# Changing a minibinder against a Marinomonas cupin

The target is a cupin type-2 domain-containing protein from an unclassified Marinomonas.

Target sequence: MTQVLDLLTIARQLEIDTDHLVRQTDKVTQLLLRLGDGEYYPDELHANASETILVLEGDCHLQVNEDVLRLTAGQQITIEANKQHKFLTASECCLFVVFEKNREKQD

Starting binder sequence: NEEEKERIKRHLRELMEMIEEAKEALEEEGDNEKALEKLEKIYEEAEELLEEIDAALEEDDGDEELIEAKREYRRLMMAYWYVALMAAN

Predicted complex (target, then binder):
Amino acid sequence: MTQVLDLLTIARQLEIDTDHLVRQTDKVTQLLLRLGDGEYYPDELHANASETILVLEGDCHLQVNEDVLRLTAGQQITIEANKQHKFLTASECCLFVVFEKNREKQD
Amino acid sequence: NEEEKERIKRHLRELMEMIEEAKEALEEEGDNEKALEKLEKIYEEAEELLEEIDAALEEDDGDEELIEAKREYRRLMMAYWYVALMAAN
């Protein structure tokens, strides 16, 4: 069954600083986030998953380890497991965030 | 007020500890069902915590400690979703 989701419309309707689960499988979690102005995360580490951040609307500045990046609508970055990251600032923005499990264990 | 802010901060710490317990159930005990039960409780209490934070912000929307608490709530929820993914099969 095929379902079309308008992620930007959904994200725009969220309360500031909340999230929304879009899809979860045994390997992937997809979230929508709506952020207001300001600094949002302290440093983050995820040992067993990568994190992709796609900006749907607005912009944000990220620090990934020592690199400072600015992302605007239509841009994404994937932060590999065990890399520290921090949102430095964000304007009011909508983000699509994807966690993906690493393959650390062979079967 | 200060008492309310201290309750919110304590609740945040308690939920972060519960997330660590869920991670331990997965990583050290291999018990996905135990982890999922803990995650369900965490989610329910996180919804209550958000309501507490938002109610406090309605009284003083410029309070830096409450604004930081809401950002810590977001950090808690991102940790929650990460652990929930780890618990998924």

All structures here are models, and the effects on binding are estimates drawn from them that no experiment has tested.

1. In the binder's third helix, Lys70 hydrogen-bonds to the backbone of target Ile16 and rests against Asp17, while Trp81 hydrogen-bonds to target Asp19 and lies on Leu21 and Leu31. Is K70Y with W81F predicted to be a gain-of-affinity pair? No, predicted affinity falls sharply, and the model cannot place the binder reliably. Tyrosine removes a positive charge near an acidic patch, and phenylalanine lacks tryptophan's hydrogen-bond donor. Either could be responsible.

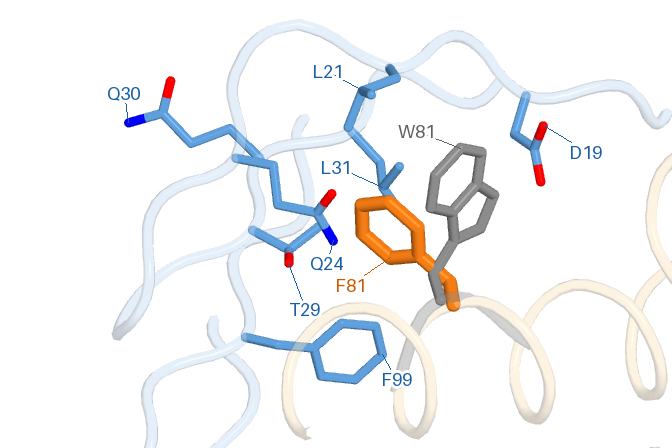
W81F laid onto the starting pose near target Asp19, Leu21 and Leu31, with the old side chain gray, the new one orange and target residues blue. Here and below, any dashes link polar atoms that lie close in one sampled model; a bond that most other predictions lack is treated as absent in the text.

2. Binder Arg71, also in helix 3, hydrogen-bonds to the backbone of target Asp37 and Glu39 and touches Gly38 and Tyr40. Say we engineered R71N into the binder, along with W81Q at the tryptophan covering target Leu21 and Leu31. Predicted gain, loss, or no real change in binding? A large loss, with no dependable model of the complex. Glutamine can donate a hydrogen bond but cannot cover leucines as a broad ring does, a plausible cause that this pair does not isolate.

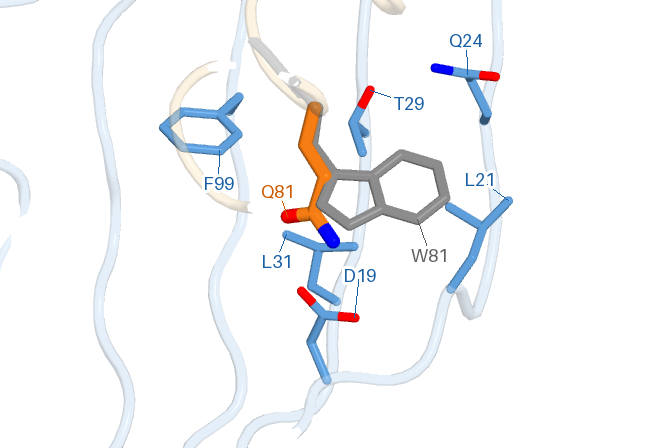
W81Q laid onto the starting pose near target Asp19, Leu21 and Leu31.

3. Further helix 3 contacts come from Met78, on target Leu31, Leu33 and Phe99, and Leu85, which nestles among target Lys27, Val28, Phe99, Glu100 and Lys101. Is the M78Q, L85Q variant predicted to be worse at binding than the best design so far? Yes, far worse, and its position on the target is uncertain. Both changes put polar amides against largely hydrophobic surface, where shedding water would probably cost more than it returns.

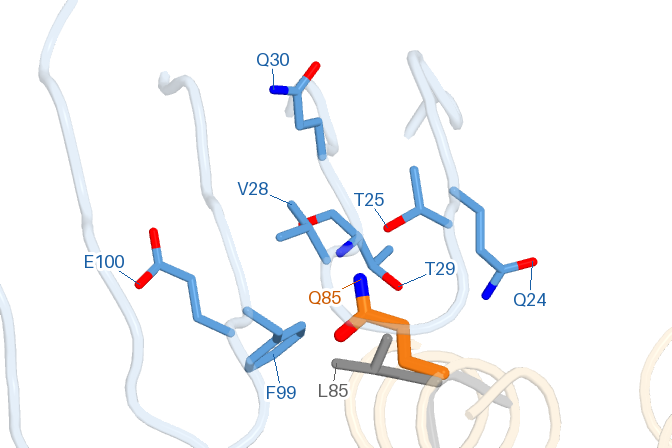
L85Q superimposed on the starting pose near target Val28, Phe99 and Glu100.

4. Suppose K70L and L85F were present, replacing the lysine beside target Ile16 and Asp17 and the leucine beside target Val28 and Phe99. Would this design be predicted to become a poorer binder? Yes, a much poorer one, with no convincing bound arrangement. Leucine gives up the charge at 70, and a rigid ring may be too bulky at 85. The starting design remains the best so far.

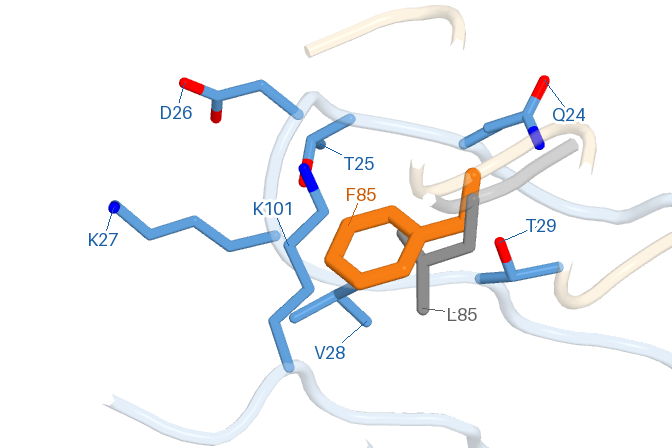
L85F superimposed on the starting pose near target Lys27, Val28 and Lys101.

5. Binder Arg13, in helix 1, has no lasting contact with the target, and Asp54, in helix 2, sits close to the similarly charged target Glu15. Is R13E with D54K predicted to be a gain-of-affinity pair? Yes, predicted affinity improves greatly, and both changes are carried forward. Lys54 hydrogen-bonds to the backbone of target Ile16. Binder Lys70 gains salt bridges to target Asp17 and Glu39, and Trp81 now also presses on target Asp19, although the links from Arg71 to target Asp37 and from Met78 to target Leu31 disappear. Glu13 stays off the interface, so relief of charge repulsion at 54 is the likeliest explanation, though D54K is not tested alone.

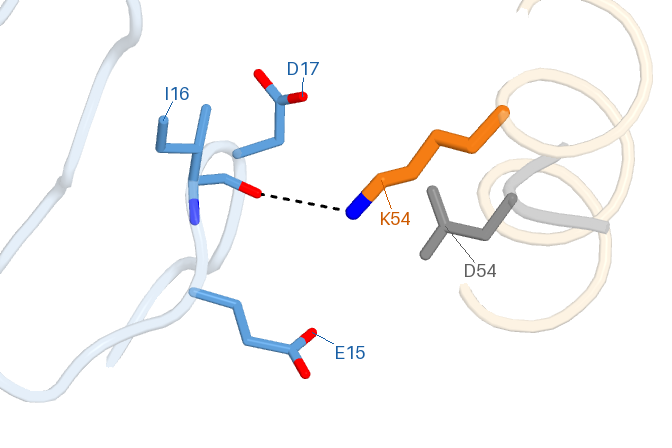
D54K beside target Glu15, Ile16 and Asp17.

6. Arg75, in helix 3, leans on target Pro42, and Ala88, in the binder's terminal loop, makes a backbone hydrogen bond to target Lys101. Say we engineered R75K and A88I into the binder. Predicted gain, loss, or no real change? Loss. Ile88 keeps the backbone bond and adds contact with target Gln24 and Asp26, but Lys75 only grazes target Tyr41, and binder Met78 loses its contact with that tyrosine. With contacts both gained and lost, the cause is unclear.

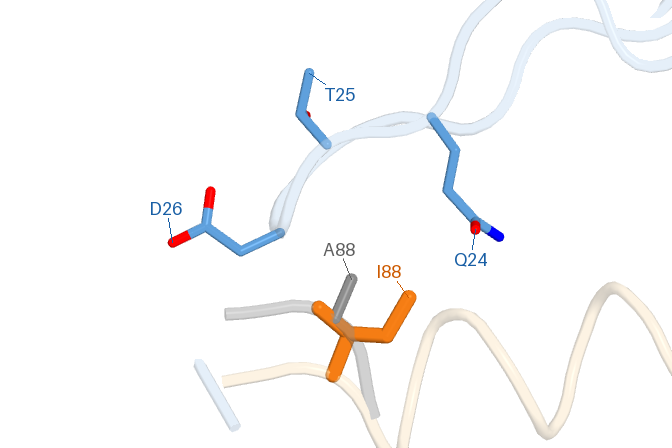
A88I beside target Gln24, Thr25 and Asp26.

7. Binder Leu85 fills the site by target Val28 and Phe99, and both it and Ala88 hydrogen-bond through their backbones to target Lys101. Is the L85I, A88E variant predicted to bind worse than the best design so far? Yes, far worse, and no trustworthy complex emerges. Isoleucine branches closer to the backbone and may fit the site badly, while glutamate could be repelled by target Asp26.

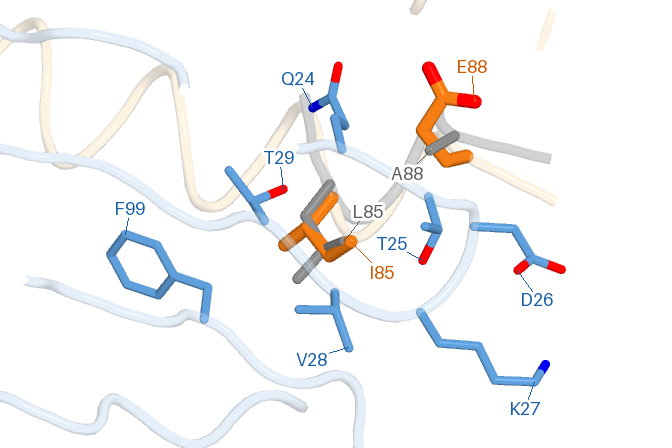
L85I and A88E with target Asp26, Val28 and Phe99.

8. Glu27, in binder helix 1, makes no regular contact with the target, whereas Lys70 forms salt bridges with target Asp17 and Glu39. Suppose E27M and K70Q were present. Would the models show a poorer binder? Yes, a much poorer one. Met27 remains out of contact, and Gln70 offers only a hydrogen bond to Asp17. Binder Met78 also loses target Leu33 and Tyr41, and Tyr82 loses its bond to the backbone of target Ala47. The missing positive charge probably matters, which fits the earlier variants with tyrosine or leucine at 70.

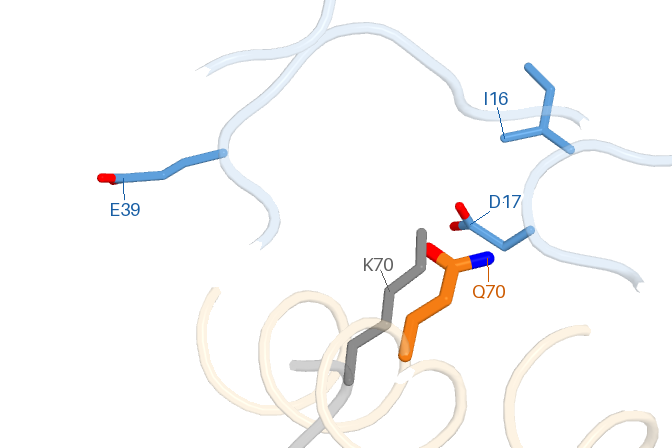
K70Q with target Ile16, Asp17 and Glu39.

9. In helix 3, Tyr73 just brushes target Asp17, while Arg74 hydrogen-bonds to that residue's backbone and forms a salt bridge with target Asp19. Is Y73R with R74M predicted to be a gain-of-affinity pair? No, it reduces predicted affinity. Arg73 takes over the backbone bond, Met74 rests on target Tyr40, and binder Arg7, Arg10 and His11 reach target Glu15. However, the Asp19 salt bridge goes, as do the contacts of binder Lys70, Arg75 and Met78 with target Glu39, Pro42 and Tyr41, respectively. An arginine one position along apparently cannot stand in for Arg74.

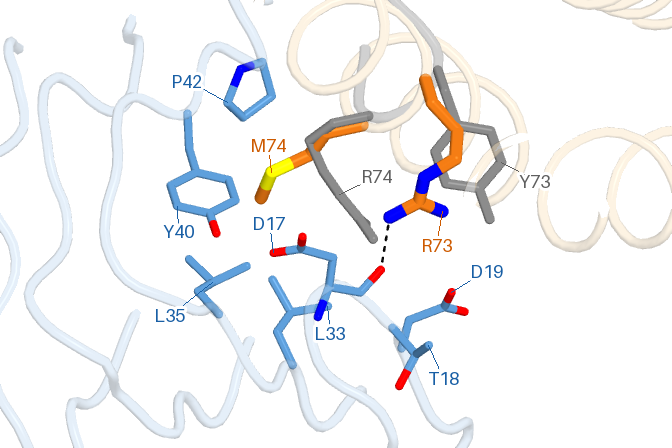
R74M and Y73R near target Asp17, Asp19 and Tyr40.

10. Ala79, in helix 3, lightly touches target Glu44. Nearby, binder Tyr82 lies against target His46 and Ala49 and hydrogen-bonds to the backbone of Ala47 and Asn48. Say we engineered A79S and Y82E into the binder. Predicted gain, loss, or no real change? Loss. Ser79 makes no stable contact, while Glu82 keeps the backbone bonds and adds hydrogen bonds to His46 and Asn48. Binder Met78 trades target Leu33 and Tyr41 for Glu44. The added polar bonds may not make up for losing the ring and the hydrophobic contacts.

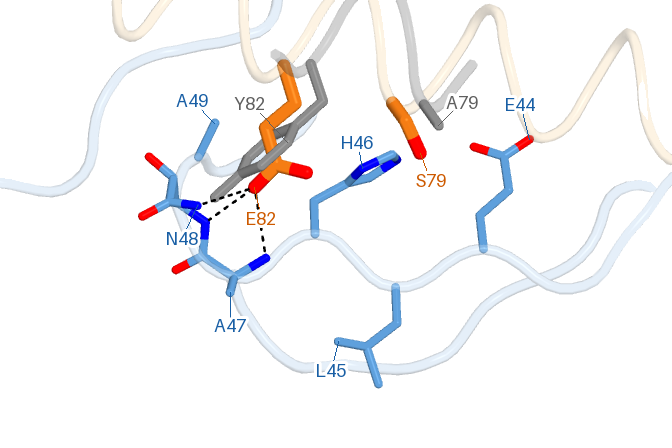
Y82E and A79S near target Glu44, His46, Ala47 and Asn48.

11. Leu50, in helix 2, skims target Asp17, and binder Arg74 ties together target Asp17 and Asp19. Is the L50Y, R74N variant predicted to bind worse than the best design so far? Yes, it is worse. Tyr50 hydrogen-bonds to target Glu15, but Asn74 merely rests on Asp17. Binder Lys70 leaves its usual acidic partners for target Glu15 and Ile16, and Trp81 loses its packing against target Asp19. As with methionine at 74, the salt bridge to Asp19 is gone, which is a likely cause.

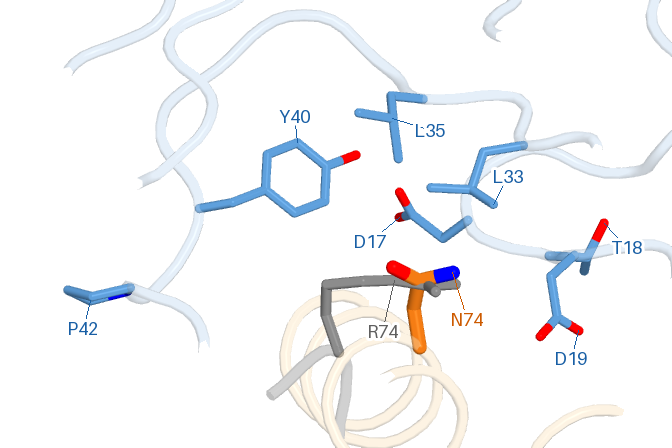
R74N near target Asp17, Asp19 and Tyr40.

12. Glu2, at the start of binder helix 1, has no consistent target contact, and Arg71 now simply lies against target Tyr40. Suppose E2N and R71N were present. Would this design be predicted to become a poorer binder? No, about as good as before, and the changes are not kept. Asn2 stays clear of the target, and Asn71 still meets Tyr40. Position 71 seems not to need arginine here, which points toward W81Q in round 2, although that round used the starting design.

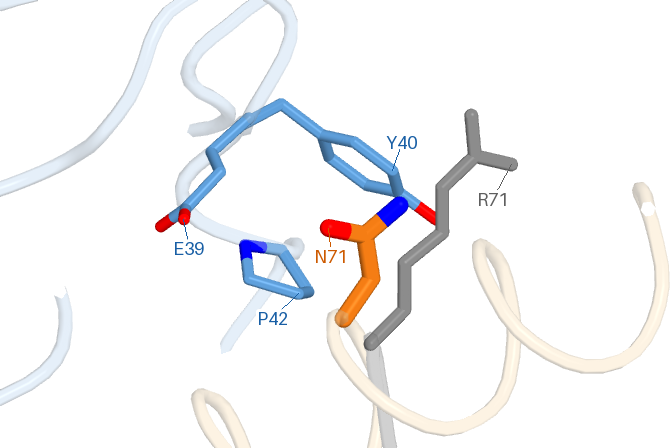
R71N beside target Glu39, Tyr40 and Pro42.

13. Binder Leu50 has only slight contact with target Asp17, while Met86, late in helix 3, lies against target Asn48 and Lys101. Is L50K with M86L predicted to be a gain-of-affinity pair? No, predicted affinity drops steeply. Lys50 finds no steady partner despite the acids nearby, and Leu86 makes only a backbone hydrogen bond to Lys101. Binder Lys70 loses target Glu39, and Trp81 loses target Phe99. Methionine's longer, flexible chain may fit better at 86, but lysine at 50 could also disturb the binder's own packing.

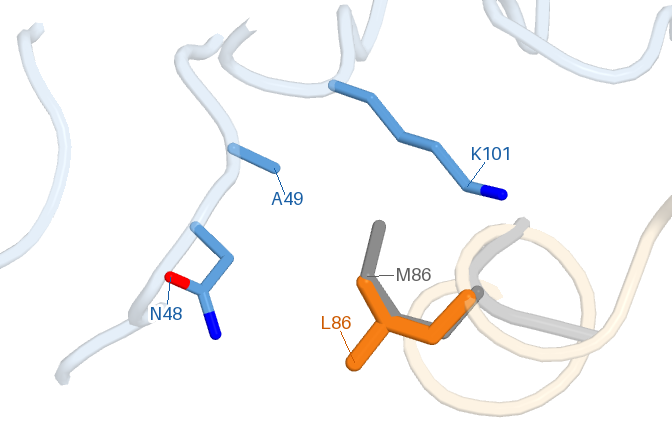
M86L near target Asn48, Ala49 and Lys101.

14. Say we engineered L50Y and R75A into the binder, replacing the leucine that grazes target Asp17 and the arginine resting on target Pro42. Predicted gain, loss, or no real change? No real change, so neither is carried forward. Tyr50 hydrogen-bonds to target Glu15 and the Ile16 backbone and also touches Thr18. Ala75 hardly reaches target Tyr41 and Pro42, and binder Met78 loses Tyr41. Either both positions are tolerant or the effects cancel. The result also makes R74N the stronger suspect in round 11.

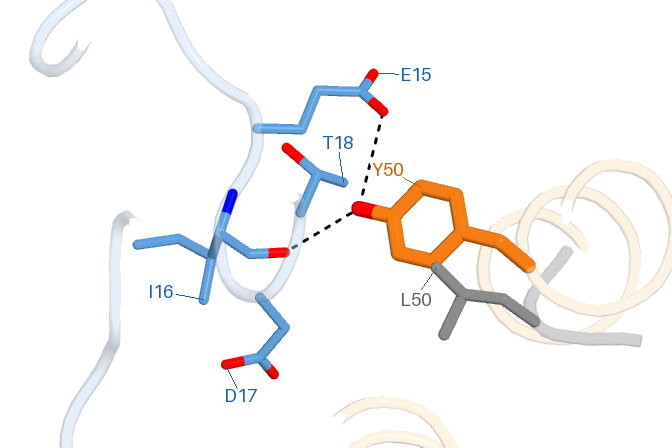
L50Y with target Glu15, Ile16, Asp17 and Thr18.

15. Ala84, in helix 3, only just reaches target Gln24, and binder Ala88 contributes its backbone bond to target Lys101. Is the A84R, A88I variant predicted to bind worse than the best design so far? No, it is better, and both changes are carried forward. Arg84 hydrogen-bonds to Gln24, while Ile88 rests on target Gln24 and Asp26 and preserves the backbone bond. The longer side chains seem to extend the interface without costing existing contacts. A88I also appears in the weaker variant of round 6, so it does not ensure a predicted gain.

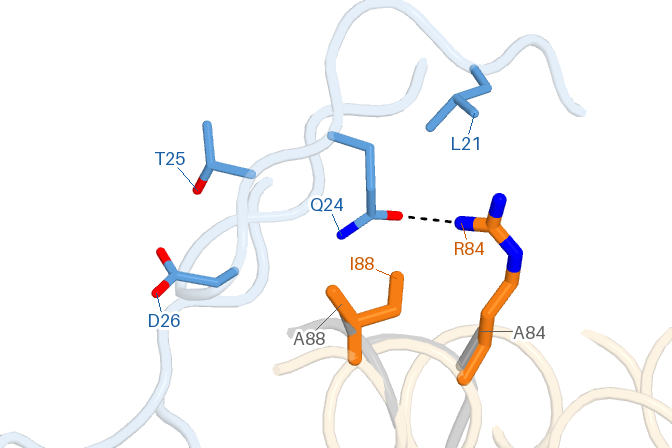
A88I and A84R near target Leu21, Gln24 and Asp26.

16. Binder Arg71 lies against target Tyr40, and Arg75 rests on target Pro42 and now forms a salt bridge with Glu44. Suppose R71N and R75K were present. Would the models show a poorer binder? No, about as good as before, and the changes are not kept. Asn71 and Lys75 retain the Tyr40 and Pro42 contacts, and the lost salt bridge seems to count for little. R75K is tolerated here, so its contacts alone do not explain round 6.

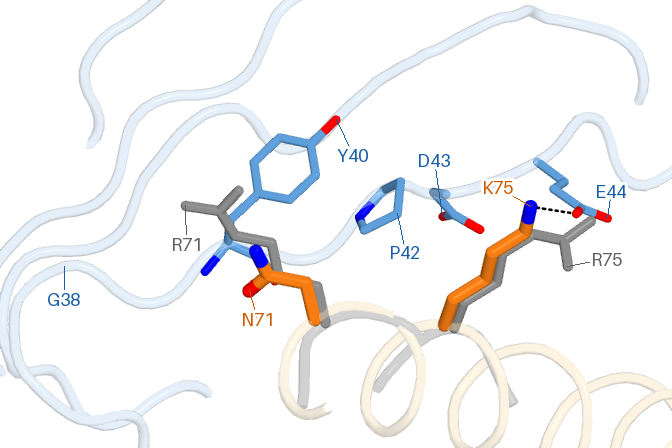
R71N and R75K near target Tyr40, Pro42 and Glu44.

The best design overall comes from round 15 and carries R13E, D54K, A84R and A88I. It is predicted to bind far better than the starting design, and its interface is modeled with confidence.

Final binder sequence: NEEEKERIKRHLEELMEMIEEAKEALEEEGDNEKALEKLEKIYEEAEELLEEIKAALEEDDGDEELIEAKREYRRLMMAYWYVRLMAIN

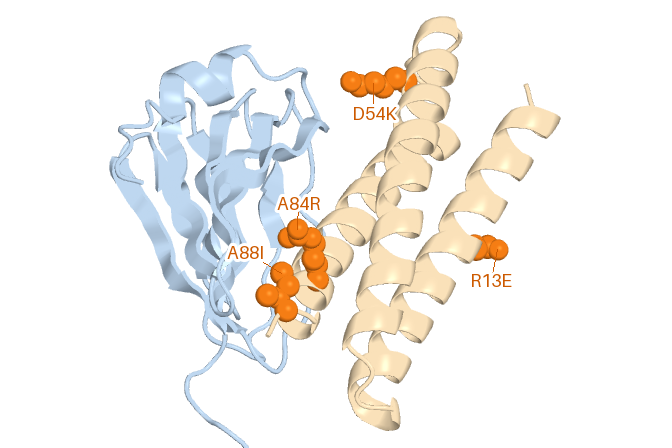
The whole final complex, with the target pale blue, the binder pale orange and the side chains that differ from the start as orange spheres.

The predictions favor a binder that meets the target's acidic stretch with well-placed positive charges. In the final model, binder Lys54 pairs with target Glu15, Lys70 with Asp17, and Arg74 with Asp19. They argue against an acid at 54 or neutral side chains at 70 and 74. Placement matters, since variants with a new positive charge at 50 or 73 fare worse.

Along the rest of helix 3, the predictions favor large hydrophobic side chains of particular shapes. Binder Met78 covers target Leu33, Tyr41 and Phe99, and Trp81 covers Leu21, Leu31 and Phe99 while hydrogen-bonding to Asp19. Binder Tyr82 lies on target His46 and Ala49, Leu85 sits by Val28 and Phe99, and Met86 meets Asn48 and Lys101. Polar replacements are best avoided here, and even the conservative changes W81F, L85I, L85F and M86L appear only in variants predicted to bind far worse.

At the edge, the models favor binder Arg84 together with Ile88, reaching target Gln24 and Asp26, while positions 71 and 75 can accept smaller side chains. Every change is tested as part of a pair, so these preferences for individual positions remain inferences.